The binder, a nanobody, covered a surface of strands, loops and a helical segment on the bacterial UPF0235 protein ENJ84_07720. All structures and outcomes described here were computed and remain unverified by measurement.

Target: MEKHYEWIGNDLVLKIRTVPRASRDHVGQLVGDRIKIHITAPPVEGKANKYLRKFLSKQFKVAPSNITLLSGETHRDKRLKIPAPQKIPEPFFIQKHH

Starting binder: QVKLEESGGGSVQTGGSLRLTCAASGRTSSIVVTGWFRQAPGKEREFVSGITSGGRILGYADSVKGRFTISRDNAKNTVDLQMNSLKPEDTAIYYCAALAANDDYDPGGATFYWGQGTQVTVSS

A model of the two together, with the target as the first chain:
Amino acid sequence: MEKHYEWIGNDLVLKIRTVPRASRDHVGQLVGDRIKIHITAPPVEGKANKYLRKFLSKQFKVAPSNITLLSGETHRDKRLKIPAPQKIPEPFFIQKHH
Amino acid sequence: QVKLEESGGGSVQTGGSLRLTCAASGRTSSIVVTGWFRQAPGKEREFVSGITSGGRILGYADSVKGRFTISRDNAKNTVDLQMNSLKPEDTAIYYCAALAANDDYDPGGATFYWGQGTQVTVSS
């Protein structure tokens, strides 16, 4: 029972794997308990997290500053908390939470 | 690249059953997830259930748990949604969707495809 997401109250915790240096930001494949996120971040240390927050902010309609990196600061495998998202994009295959 | 076609929709009375089928064609070996979404009049589209190409079920919407079952047939390239004990609240357009791996020129990337939708109407 491994999901790429979990609800804690109204907050969405998302397990992702980042793939940098993409030509465009987009959702990639679901692999195990993680969803790949392709980001346009340059291969400069520290940039990937900013690009990721910006992408997820647009997808889930939440301010980027409210998206919390729970783990994986310097690792491609990350857990993020997205508080009370106003949109659940269909390619993420996430059950809505009431 | 991938084409999805839904069938099995229609009208049924409360308590009845319907089986929806999503048939995939094209680059079907690239599909990693197939799922069902539904949109009731005046409501946002919601995720009903999904299944990976390996057969792992991605859960069910709370409103359909215990009544709906998702399954796949790899030989036929189909994913079915068996809908039992139908209620008027299940009335919606049901859409099949798939996430398919991109080719080797975008490794790890994916493209999301929609079917045209099939109407399910549950009368009291």

Numbering is sequential along each chain. The starting design, which served as the initial lead, packed against target L30, E90 and F93, while its CDR3 hydrogen-bonded to target H26, Q29 and H38.

## Round 1

L99V in CDR3 was predicted to be unfavorable for binding. Binder L99 had packed against target F93, and the variant could not be placed reliably. The shorter valine may have failed to reach the ring.

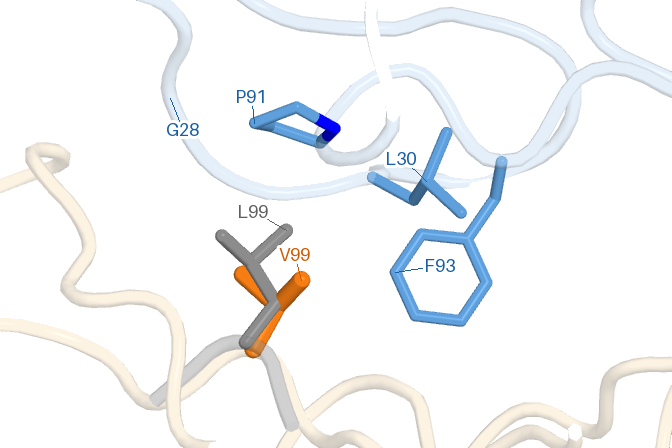
L99V near target L30 and F93, with the old side chain gray, the new one orange and target residues blue. Throughout, dashed lines are the polar contacts of just the one model drawn; the text counts only contacts that most of the models share.

## Round 2

Carrying L99F, D106L and F112L, the binder was predicted to attach far less firmly. The original residues had packed on target E90, P91 and F93 and, through binder D106, hydrogen-bonded to target H26. Leucine cannot make that side-chain bond, but with no dependable pose, the cause remained unresolved.

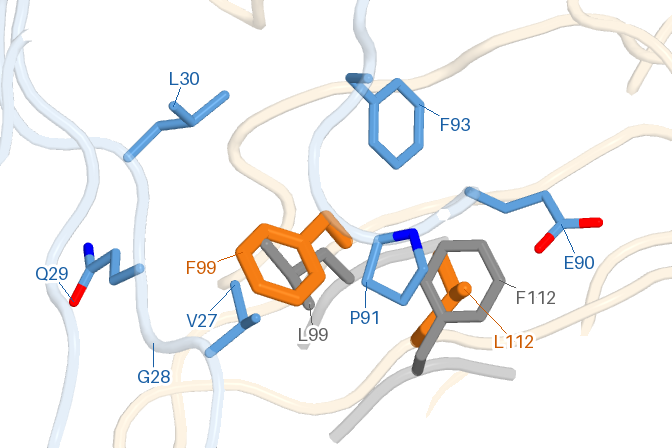
L99F and F112L near target E90, P91 and F93.

## Round 3

Swapping in P107E, G108N and F112Y gave a much weaker predicted binder. The backbone of binder G108 had bonded to target Q29 and H38, with P107 grazing H38. Replacing proline and glycine may have reshaped CDR3, although the pose was uncertain and F112Y could also have contributed.

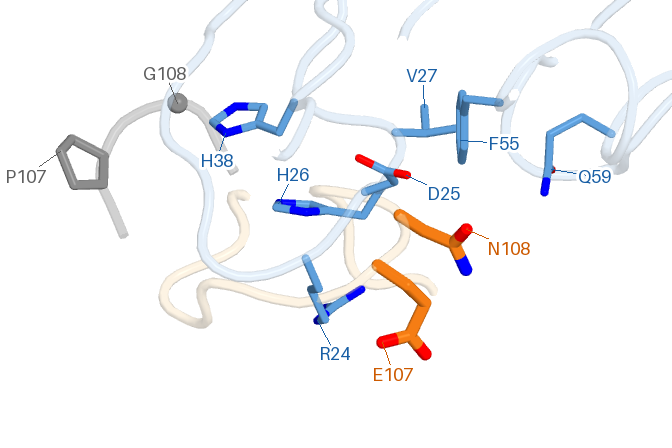
G108N and P107E near target H26 and H38, laid onto the earlier pose.

## Round 4

Once V32N, G54S and R56V were in place, the modelled binder bound far more tightly and became the current lead. Binder V32 had only brushed target Q29, whereas asparagine packed on Q29 and L30 and hydrogen-bonded to the L30 backbone. Binder position 56 traded a bond to the target G32 backbone for packing on M1, and position 54 still made no lasting contact. Binder L58 also gained packing on target H4 and a backbone bond to Y5. No single replacement could be credited.

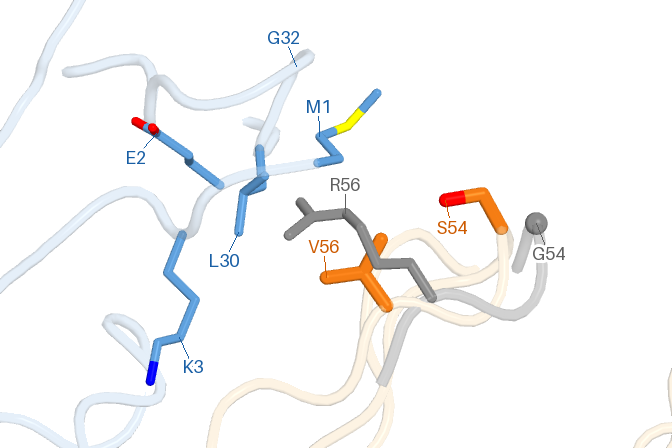
R56V and G54S near target M1, L30 and G32.

## Round 5

G35Y in CDR1 amounted to a large downgrade in predicted binding. Binder G35 had lightly touched target F93, and the variant had no credible pose. There was probably too little room for a side chain here.

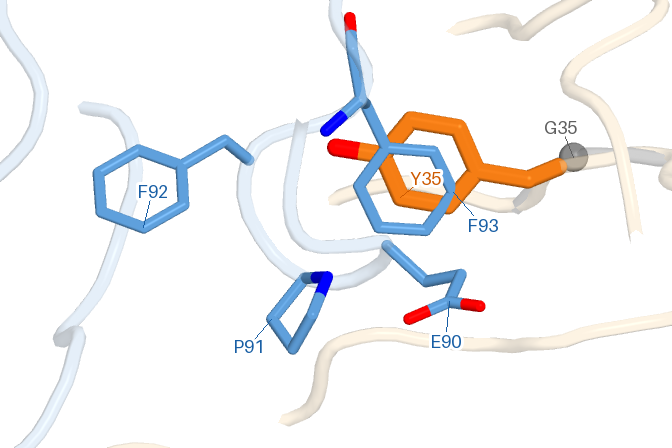
G35Y near target P91 and F93, laid onto the earlier pose.

## Round 6

L58Y in CDR2 was computed to be strongly unfavorable. Tyrosine kept the packing on target H4 and reached L30 and F93, but the backbone bond to Y5 disappeared, as did binder N32's packing on L30. The ring apparently gained its contacts at the expense of the existing fit.

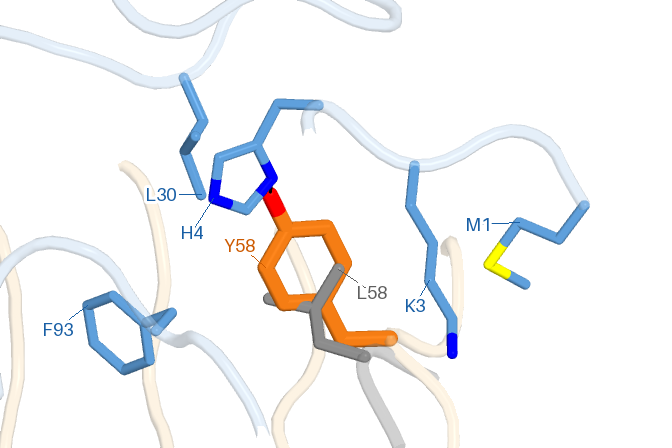
L58Y near target H4, L30 and F93.

## Round 7

With V33I in CDR1, the binder was expected to attach more firmly, and this variant became the current lead. Like valine, isoleucine packed on target L30 and F93. Its extra carbon plausibly filled this hydrophobic patch better, and new packing appeared between binder T52 and target L30, binder L58 and target K3, and binder A97 and target F93.

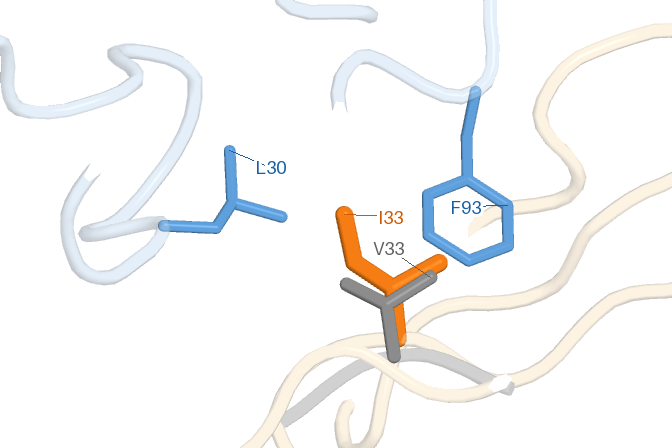
V33I beside target L30 and F93.

## Round 8

Introducing L58Q left a far weaker predicted binder. Glutamine kept the backbone bond to target Y5 but exchanged packing on K3 and H4 for a hydrogen bond to H4. Binder T52 and A97 also lost their packing, suggesting that a polar bond was a poor substitute for leucine's nonpolar fit.

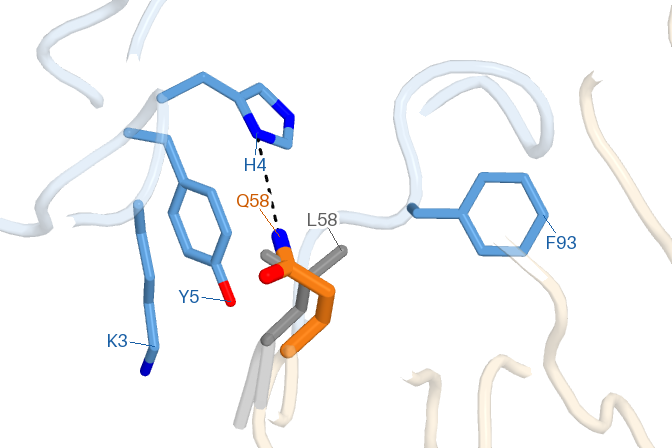
L58Q near target K3, H4 and Y5.

## Round 9

After G35A, I57L and L58F were made, the binder was predicted to bind much more loosely. Binder G35 and I57 had only skimmed target F93 and K3, respectively, while L58 had engaged K3, H4 and Y5. No trustworthy pose emerged, and crowding at either 35 or 58 was a possible cause.

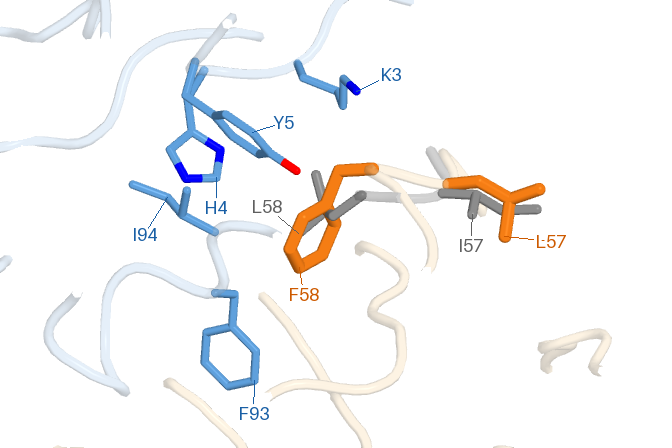
L58F and I57L near target K3, H4 and Y5, laid onto the earlier pose.

## Round 10

N32Y, I57E and L58S together were a major downgrade to modelled binding. The pose shifted. Binder Y32 packed on target G28 and Q29 without asparagine's bond to L30, E57 made only glancing contacts, and S58 left target K3, H4 and Y5 for a backbone bond with M1. New bonds to target K96 evidently did not compensate.

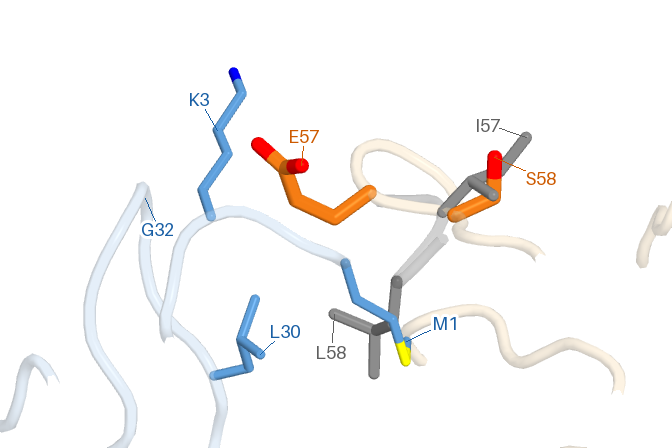
L58S and I57E near target M1 and K3, with the old binder laid onto the new pose.

## Round 11

The predicted effect of A101Y in CDR3 was unfavorable. Tyrosine packed on target Q29, as alanine had, but binder R45 lost its salt bridge with target E90, and binder T52 its packing on L30. The added bulk may have nudged the binder out of position.

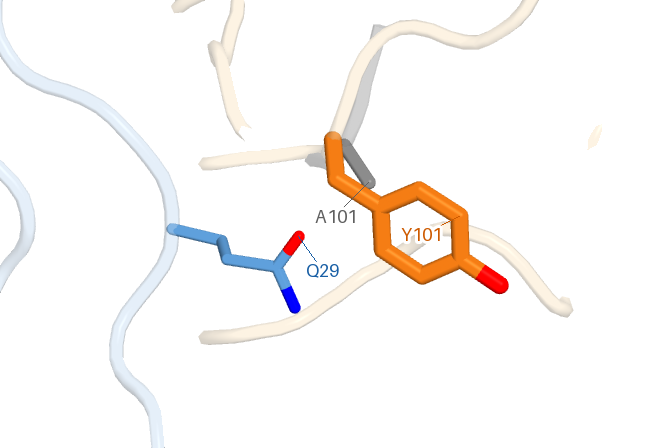
A101Y beside target Q29.

## Round 12

Bearing G108E, the binder was computed to hold the target less firmly. Glutamate formed a salt bridge with target K36 and kept the backbone bond to H38. However, the backbone pairing with target Q29 was lost, along with binder G109's bond to H38. Glycine probably allowed a loop shape worth more than the charge pair.

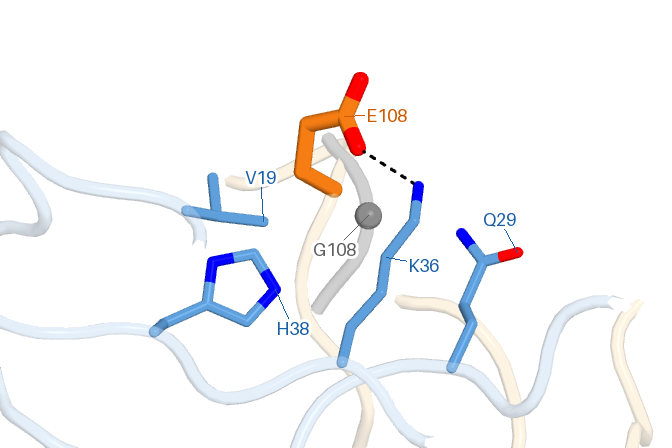
G108E near target Q29, K36 and H38.

## Round 13

Substituting G59M, L99M and D106S produced a weaker predicted binder. Binder M59 packed on target Q95, and M99 turned light contacts into packing along target V27 to Q29, P91 and F93. However, binder S106 lacked the bond to target H26, and binder T52 and L58 lost their packing. These losses may have outweighed the gains.

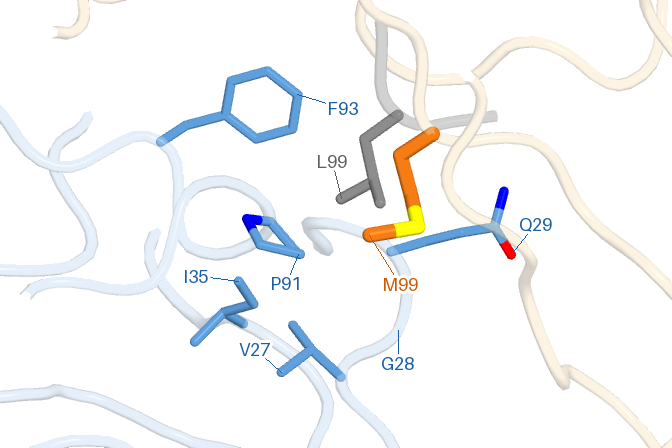
L99M near target V27, G28, Q29, P91 and F93.

## Round 14

Once it contained L58D, L99N and A110I, the modelled binder bound far more loosely. Binder D58 hydrogen-bonded to target Y5 but no longer packed on K3 and H4, and I110 gave up alanine's packing on target G28. Binder N99 bonded to the target G28 and L30 backbones and packed on Q29 and F93, apparently without offsetting the lost packing.

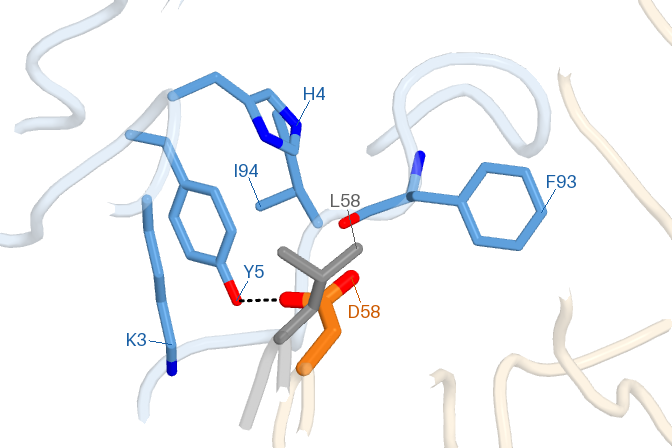
L58D near target K3, H4 and Y5.

## Round 15

F112V in CDR3 was an upgrade to predicted binding and became the current lead. Valine kept the packing on target P91 and F93 but not E90, and binder L99 now packed on F93. The smaller side chain may have let CDR3 settle closer, even though binder Y60 and D62 lost their bonds to target Q95.

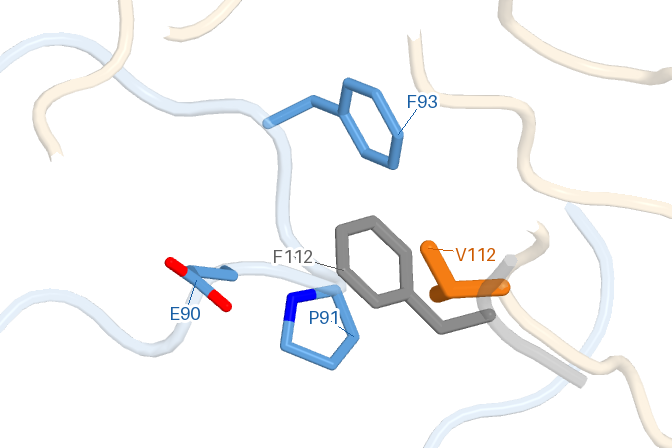
F112V near target E90, P91 and F93.

## Round 16

L58F was predicted to be highly unfavorable. Phenylalanine still packed on target K3 and H4 but not Y5, and binder T52 lost its packing on L30, although binder A110 gained some on Q29. As with tyrosine, a ring seemed to fit less well than leucine.

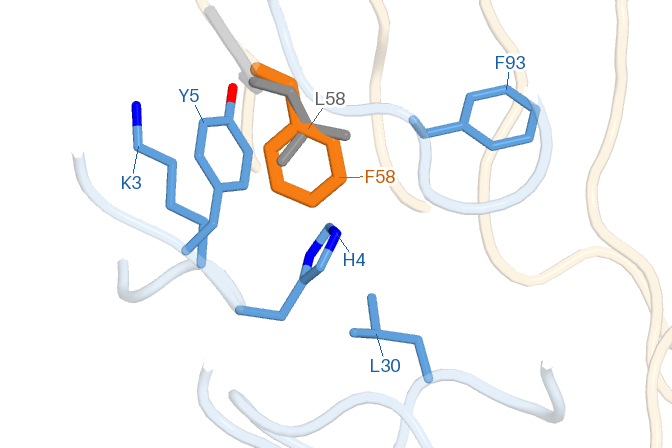
L58F near target K3, H4, Y5 and L30.

## Round 17

Carrying S54E in CDR2, the binder was expected to attach about as firmly as the current lead, which was retained. Serine and glutamate both only grazed target M1, so this position probably contributed little.

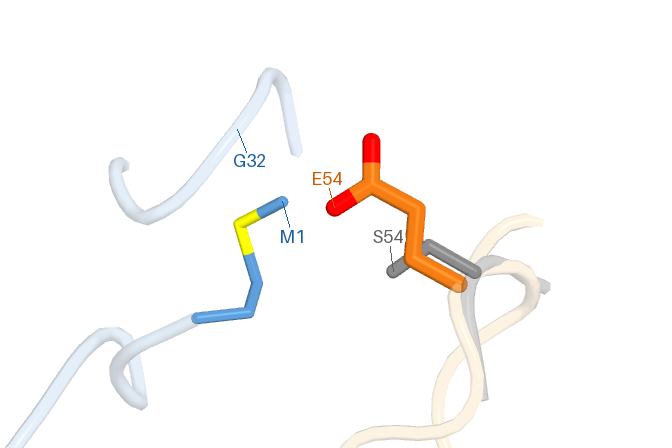
S54E near target M1 and G32.

## What the predictions favored

The best design came from round 15 and carried V32N, V33I, G54S, R56V and F112V. It was predicted to bind far better than the start, with a confidently modelled interface.

Final binder: QVKLEESGGGSVQTGGSLRLTCAASGRTSSINITGWFRQAPGKEREFVSGITSSGVILGYADSVKGRFTISRDNAKNTVDLQMNSLKPEDTAIYYCAALAANDDYDPGGATVYWGQGTQVTVSS

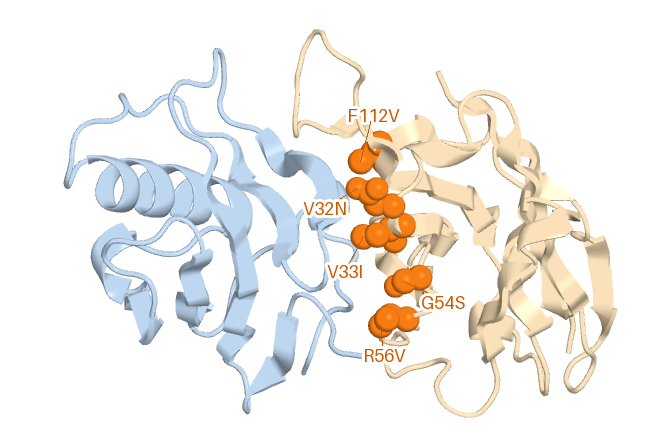
The final complex, with the target pale blue, the binder pale orange and side chains differing from the start as orange spheres.

The predictions favored close nonpolar packing around target L30 and F93, with isoleucine at binder 33, leucine at 99 and valine at 112, supported by framework F37 and F47. At target K3, H4 and Y5, they favored leucine at binder 58, where aromatic and polar alternatives all fared far worse. Binder N32, bonded to the target L30 backbone, and V56, against target M1, were favored as part of a group.

The preferred polar contacts joined binder D106 to target H26, binder R45 to target E90, and the backbone of binder G108 and G109 to target Q29 and H38. Binder position 54 tolerated a charge. The predictions argued against added bulk at binder 35 and 101, replacing glycine at 108, and new contacts gained at the cost of existing packing or backbone bonds.